# Covering the helical face of EspC: a seminar on one minibinder

## The face the binder covers

Let's start with the target, the excreted virulence factor EspC from Nocardia, a protein linked to type VII secretion. The chain shown may be one domain of it. The surface we care about is mostly helical and mostly greasy. F12, V22, V26, V29 and L33 supply one stretch of it, M70, F73, M83, F87 and L90 another. Positive charges, K18 and R25, sit among them, and a short loop with F5, E6 and I7 lies at the edge.

Target sequence: MTEKFEIDPAAFRAAAGKTRQVGTRVAGVWSTLESATAGRGAPWGDDKLGKQFADGADGQPGYLASKKNMRDFAVGEGGNGGMSGAFNGLADSQAKVADDIQTKLEEPNRRGFEYR

The binder is a minibinder of 66 residues, two helices joined by a loop. Helix 1 lays F5, M8, F9, L12, F16 and L23 against the target, with D15 pairing with target R25. Helix 2 brings Y41, V45, L52, F53, M56, M59, L60 and F63.

Starting binder sequence: EASEFIKMFKQLKKDFNETQEELEDDYKGKSSKNNPEIKKYIKNVKKKGNKLFDKMIKMLEKFEEE

Predicted starting complex, target first:
Amino acid sequence: MTEKFEIDPAAFRAAAGKTRQVGTRVAGVWSTLESATAGRGAPWGDDKLGKQFADGADGQPGYLASKKNMRDFAVGEGGNGGMSGAFNGLADSQAKVADDIQTKLEEPNRRGFEYR
Amino acid sequence: EASEFIKMFKQLKKDFNETQEELEDDYKGKSSKNNPEIKKYIKNVKKKGNKLFDKMIKMLEKFEEE
Repeated sequence: MTEKFEIDPAAFRAAAGKTRQVGTRVAGVWSTLESATAGRGAPWGDDKLGKQFADGADGQPGYLASKKNMRDFAVGEGGNGGMSGAFNGLADSQAKVADDIQTKLEEPNRRGFEYR
Repeated sequence: EASEFIKMFKQLKKDFNETQEELEDDYKGKSSKNNPEIKKYIKNVKKKGNKLFDKMIKMLEKFEEE
């Protein structure tokens, strides 16, 4: 047994909570950006120049494509994935590490550490 | 504007790194000799999170350039 861990499982649980908050705050910042840009309407118009701004031109994504790419990265299609979801996964992983450490502290001679 | 959102993500990146550094500091002693897998794990979490922030910030910087 490590007999005396120098890492407290509670420290990993606290880090998991803060990491999950990062994911939530990423989604919140994106939501704020989306609301701010959605309220502007379509200032580019329907003419050729406005469509190039919105849809892009020669090797450059337009405004709408760029916004969609950022949304897909930040929160994923459907809003449950992407960067925000990746931080939730990291948080789950940190909580799992805390659980594993605590199990080893409570099982010095292999008494059932099975989950409950 | 995009520059304000870049600042928000940079602050979130800073907060994330502070959390991981606190966890790393809490792993005291000669921690790499006591449990190198945990030390490696903390380092990998920090690396993955920073890659995500850097990519998001870069996308926002390109968006601001239009």

A structure prediction model generates every structure and every binding outcome I describe; none of it is measured. Each mutant is compared with the parent sequence, meaning the best design so far.

## Leucines on both helices

The first mutant carries two mutations in helix 1, L12W and L23F. Together they are predicted to diminish binding severely, so the parent sequence stays. In the parent, L12 rests on target R25 and V26, and L23 on target A11 and F12. With both aromatics in place, the model gives no pose we can trust, so there are no new contacts to read. My inference is that the added bulk fits poorly at one or both sites, but this pair cannot say which.

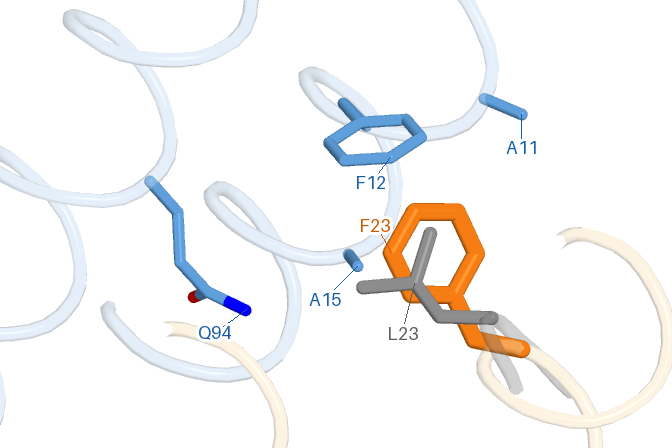
Close-up of L23F near target A11, F12, A15 and Q94, with the old side chain in gray, the new one in orange and the target's residues in blue. Throughout, dashed lines are the polar contacts of just the one model drawn; the discussion ignores those that don't recur across predictions.

Now to helix 2, with L52V. The predicted effect is negative, and the parent sequence is kept. L52 touches target F73, M83 and F87; V52 keeps the first two and loses F87. The smaller side chain probably leaves that phenylalanine less well covered. Elsewhere, binder I38 also lets go of target F12.

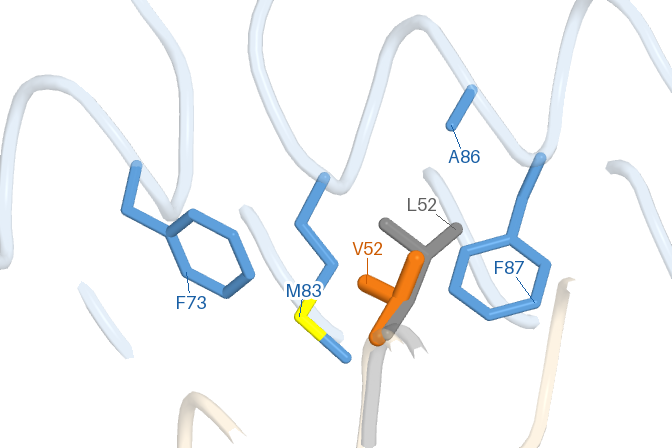
Close-up of L52V, with target F73, M83, A86 and F87.

The next mutant returns to helix 1 with L12V. It is computed to be neutral, about level with the parent sequence, which we keep. V12 still meets target R25 but no longer reaches V26. Both side chains are hydrophobic, and the loss of one contact from a smaller residue seems to be tolerated here.

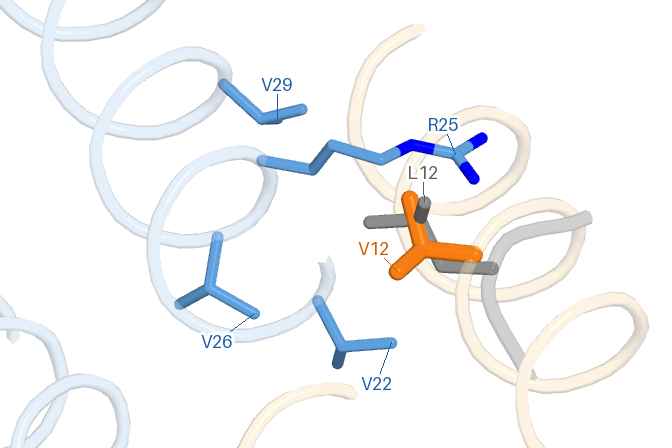
Close-up of L12V, with target V22, R25, V26 and V29.

## The connecting loop and the K18 side

In the loop between the helices we try N34D. Predicted binding hardly moves, and the parent sequence carries on. N34 only grazes target E6, and D34 has no lasting contact at all. Aspartate brings a negative charge near a negative glutamate, which may be why the touch disappears, but so slight a contact has little to give up. Binder I42 also loses target F12.

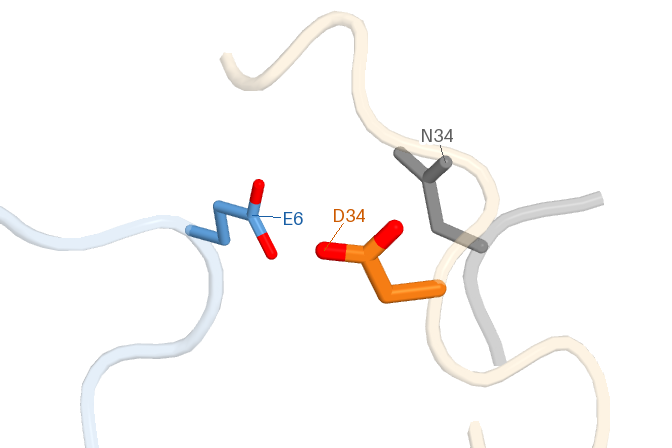
Close-up of N34D, with target E6.

Two mutations come next, T19E in helix 1 and L60F in helix 2. The pair is predicted to destabilize the complex, and we stay with the parent sequence. T19 sits on target A15 and K18; E19 keeps K18 but drops A15. F60 holds the same target residue as L60, namely M70. Meanwhile binder E1 gains a salt bridge with target R40, while F9 loses V26 and M56 loses M70. One plausible reading is that the new ionic contact doesn't repay the lost hydrophobic ones. Which mutation does the harm remains open.

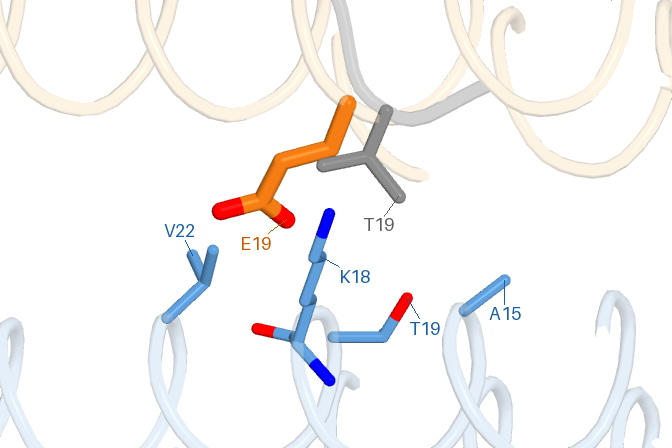
Close-up of T19E, with target A15, K18, T19 and V22.

Back in the loop, the mutation is N35E. The model sees no clear change, so the parent sequence is retained. Neither residue holds on to the target. Around it, contacts shuffle: binder F5 gains V29 and Y27 gains F12, while Y41 loses V97 and one hydrogen bond to the backbone of S93, and I42 loses F12. Gains and losses may simply offset each other.

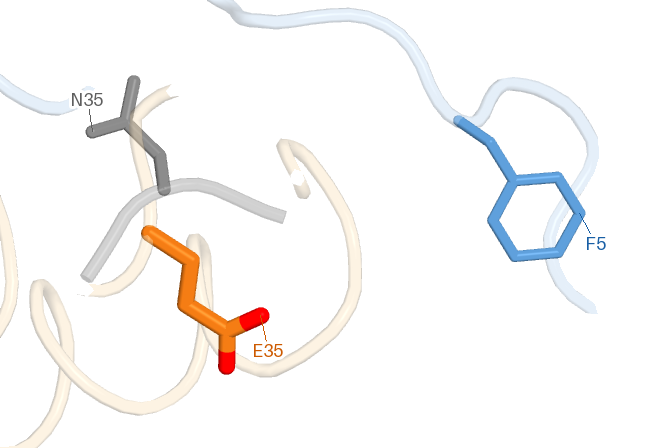
Close-up of N35E, with target F5.

## The binder's tail and position 53

At the last residue of the binder we make E66Q. This mutation is computed to be favorable, and it is carried forward into a new parent sequence. Glutamine removes a negative charge while keeping a similar size. Yet neither E66 nor Q66 holds a steady contact with the target, and no other contact changes. The contacts don't explain the gain, so I leave it unexplained.

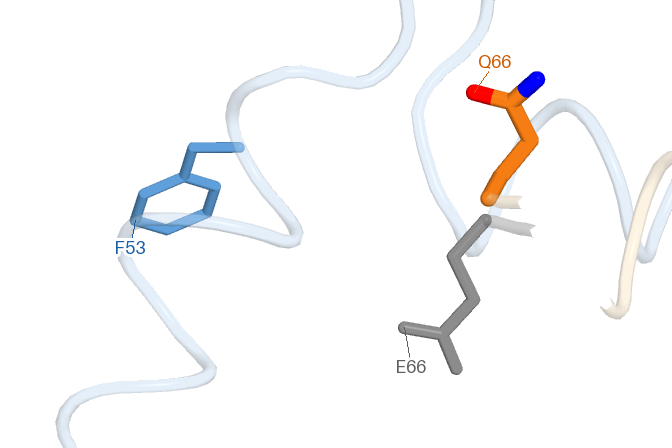
Close-up of E66Q, with target F53.

The next mutant combines N34L in the loop with F53K in helix 2. Predicted binding collapses, and the parent sequence remains. F53 lies among target V22, M83 and F87, all hydrophobic, while N34 has no steady partner. The model offers no trustworthy pose for the mutant. A positive charge placed among greasy side chains is a likely culprit, though N34L is never tested alone.

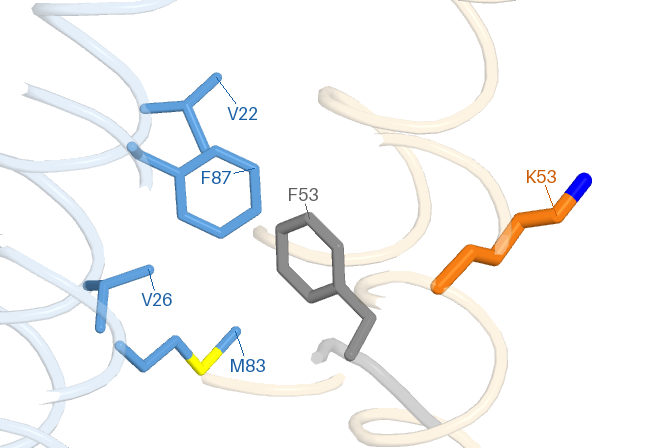
Close-up of F53K, the variant laid onto the earlier design's pose, with target V22, V26, M83 and F87.

Two helix 1 mutations follow, A2L and T19I. Together they are predicted to boost binding, and both go into the new parent sequence. L2 now brushes target L33, where A2 had nothing. I19 keeps the contacts of T19, A15 and K18, but offers them a more hydrophobic side chain. Nearby, binder F16 gains V22 and L90, and M56 gains W30; I42 loses F12. More hydrophobic cover is a reasonable inference, but the two mutations share the credit.

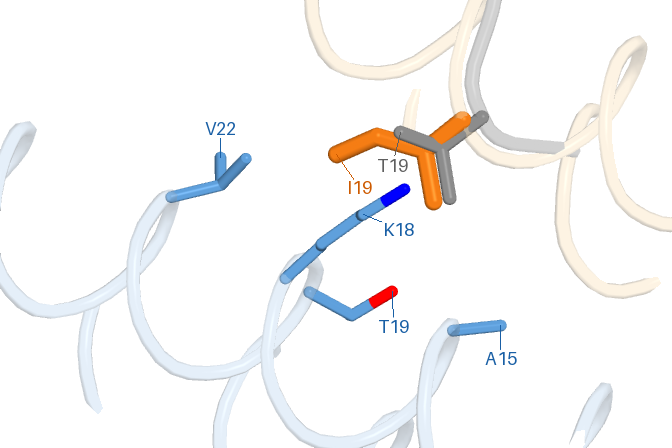
Close-up of T19I, with target A15, K18, T19 and V22.

Position 53 comes up again, this time as F53L. The outcome is a near tie, and the parent sequence holds its place. F53 now reaches target V22, V26, M83 and F87; L53 keeps only M83 and F87. Binder F5 gains A36 and F9 gains M83, but F16 loses L90, and binder D26 comes close to target D8, a like charge. Leucine is still hydrophobic, which may be why the shorter reach costs so little.

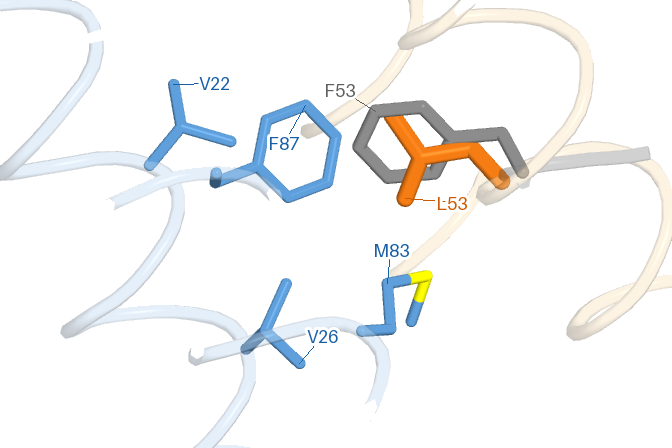
Close-up of F53L, with target V22, V26, M83 and F87.

Near the end of helix 2, the mutation is E65K. Predicted binding stays about the same, and the parent sequence stands. This swaps a negative charge for a positive one, but neither residue has a steady target contact. With nothing within reach, a flat result is unsurprising.

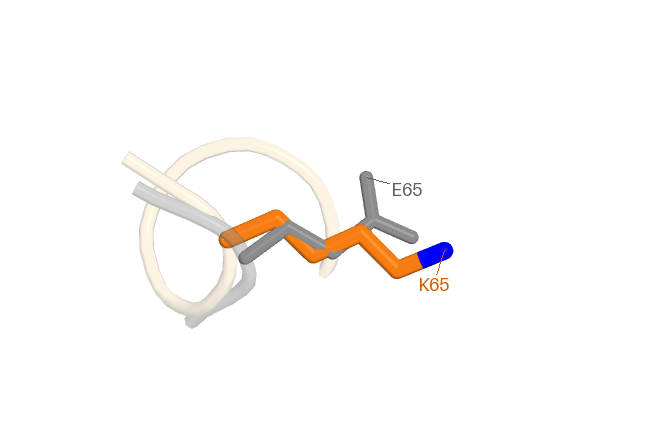
Close-up of E65K, with no target residue close enough to be drawn.

## The first residue, the M70 patch and the edges

At the other end of the chain, we mutate the first residue, E1S. It is predicted to stabilize the complex, and the parent sequence now includes it. Serine removes a negative charge, but like the glutamate it replaces, it has no steady contact. Binder F5 gains target A36, while Y27 loses I7. That is a thin basis for an explanation, so the cause stays uncertain.

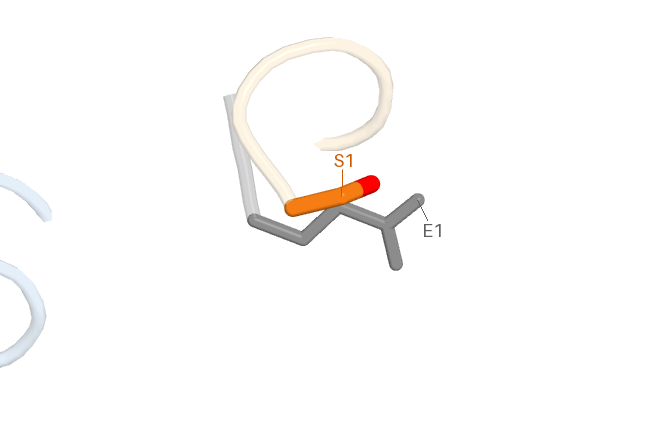
Close-up of E1S, with no target residue close enough to be drawn.

In helix 2 we then shorten a leucine, L60A. This is computed to be unfavorable, and the parent sequence is kept. L60 sits on target M70, and A60 only just reaches it. The small side chain probably leaves the methionine exposed. Binder M56 also loses W30. Two new contacts, F63 with K67 and a hydrogen bond from Q66 to S66, don't make up the difference.

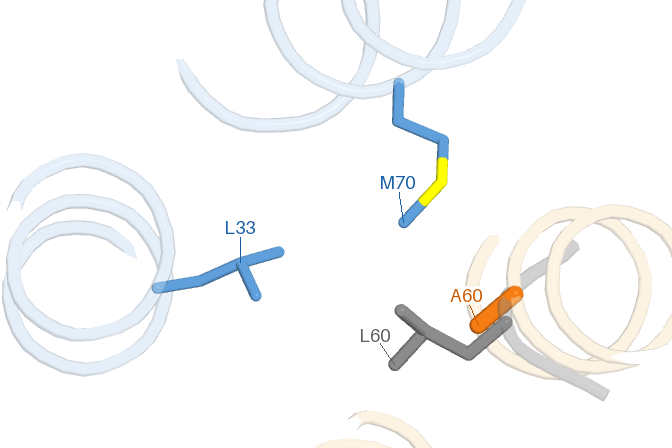
Close-up of L60A, with target L33 and M70.

Helix 1 next receives M8Q. The model calls it even, and the parent sequence goes on unchanged. Here a polar side chain replaces a hydrophobic one, yet both lie against target V29. Keeping that contact may soften the cost of the polarity. Binder Y27 regains I7, and V45 loses L90.

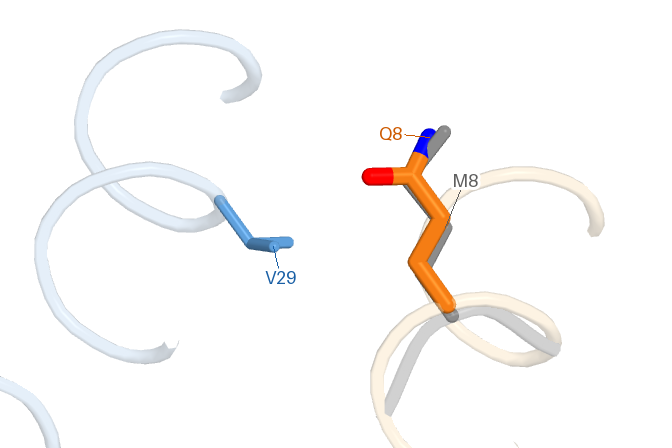
Close-up of M8Q, with target V29.

In the connecting loop, the mutation is S32Y. There is no clear predicted effect, and the parent sequence survives. S32 touches nothing steadily, whereas Y32 lies against target K4, and binder Y27 again meets I7. So we see extra contact without extra predicted binding; perhaps a contact at this edge is worth little.

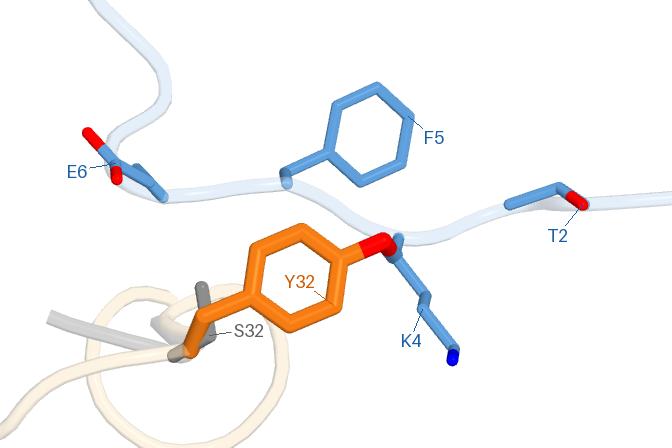
Close-up of S32Y, with target T2, K4, F5 and E6.

## Helix 2 in the newer background

F53L returns, now in a parent sequence that carries S1. Once more the prediction is roughly level, and the parent sequence is unchanged. L53 again keeps target M83 and F87 and gives up V22 and V26. This time binder F16 loses V22 and V45 loses L90, while Y27 gains I7. The repeat supports the earlier reading: a hydrophobic leucine is an acceptable stand-in for phenylalanine.

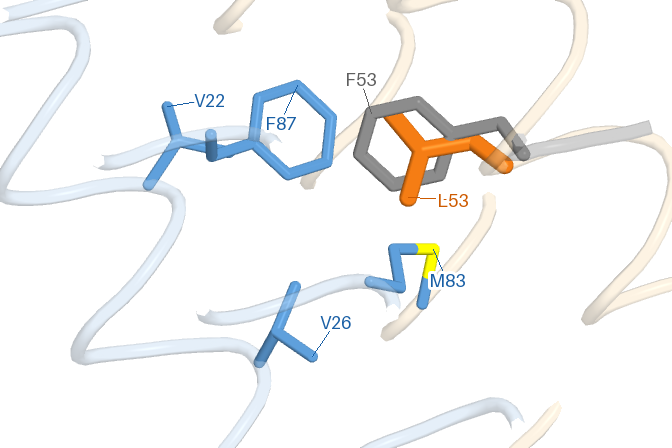
Close-up of F53L in the newer background, with target V22, V26, M83 and F87.

E65K also gets a second look in this background. Again the computed binding barely shifts, and the parent sequence remains. Neither side chain meets the target, and the only change is that binder Y27 touches I7. That contact has come and gone in several mutants with level outcomes, so I wouldn't lean on it.

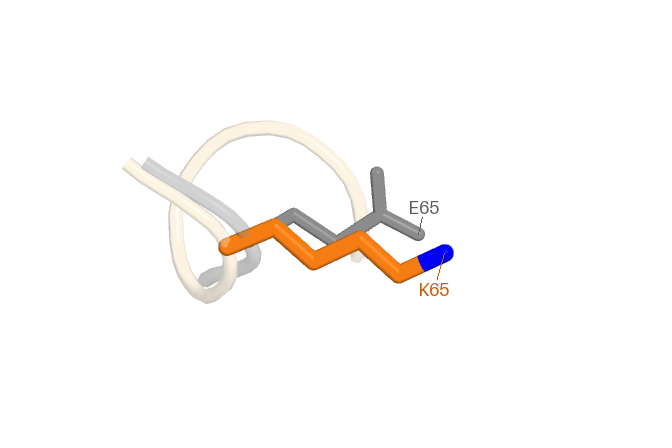
Close-up of E65K in the newer background, with no target residue close enough to be drawn.

The last mutant is Y41F, in helix 2. It is predicted to bind about as well as the parent sequence, which therefore stays. Y41 uses its side chain to hydrogen-bond with S93 and with the backbone of S93 and Q94. F41 loses all of these, keeps its packing on S93, Q94 and V97, and adds F12. The retained aromatic ring may compensate for the missing polar contacts.

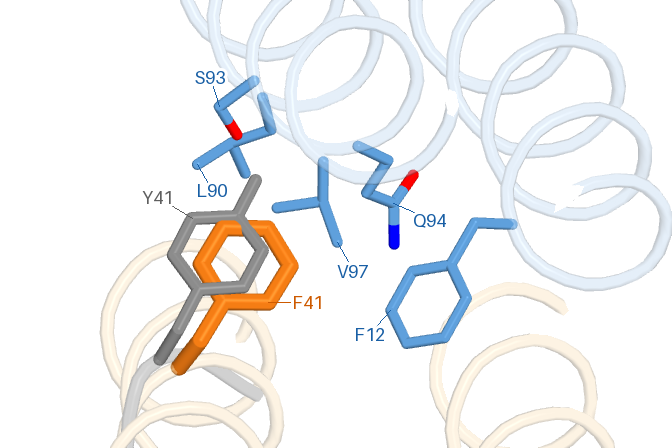
Close-up of Y41F, with target F12, L90, S93, Q94 and V97.

## The sequence we end with

The best design carries E1S, A2L, T19I and E66Q, and its predicted binding is far better than that of the starting sequence.

Final binder sequence: SLSEFIKMFKQLKKDFNEIQEELEDDYKGKSSKNNPEIKKYIKNVKKKGNKLFDKMIKMLEKFEEQ

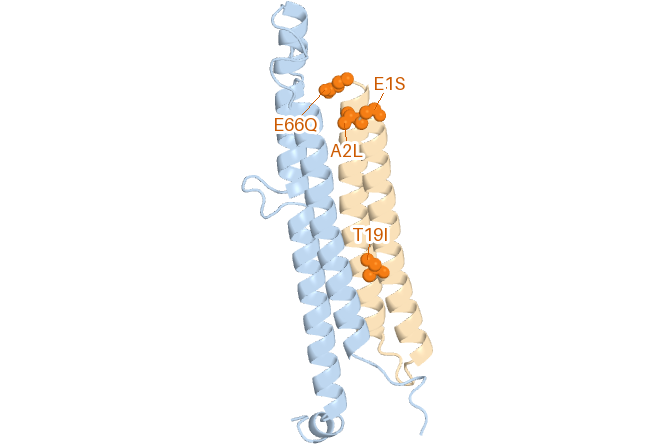
The whole final complex, target in pale blue and binder in pale orange, with the side chains that differ from the start as orange spheres.

## What this target wants from a binder

The predictions favor two helices that present a continuous hydrophobic face. On helix 2, position 52 favors leucine over valine against F73, M83 and F87, and position 60 favors leucine over alanine against M70. Position 53 accepts phenylalanine or leucine; lysine there appears in a failed pair, so a charge at that spot looks risky rather than proven harmful. Position 41 favors an aromatic ring, with or without the hydroxyl.

On helix 1, position 12 tolerates leucine or valine, while tryptophan there and phenylalanine at 23 are suspect only as a pair. Position 8 accepts methionine or glutamine. Isoleucine at 19, beside A15 and K18, belongs to a favorable pair with leucine at 2, and glutamate at 19 to an unfavorable one with phenylalanine at 60. D15 keeps its salt bridge with R25 in the final model, though no mutation tests it.

At the chain ends, the predictions favor serine at 1 and glutamine at 66, each on its own. Both remove a negative charge, but E65K does too and changes nothing, so this is no general rule. In the loop, the single changes at 32, 34 and 35 make little difference. What to avoid, then, is trimming the leucines at 52 and 60, and counting a new contact at the edge as a gain in itself.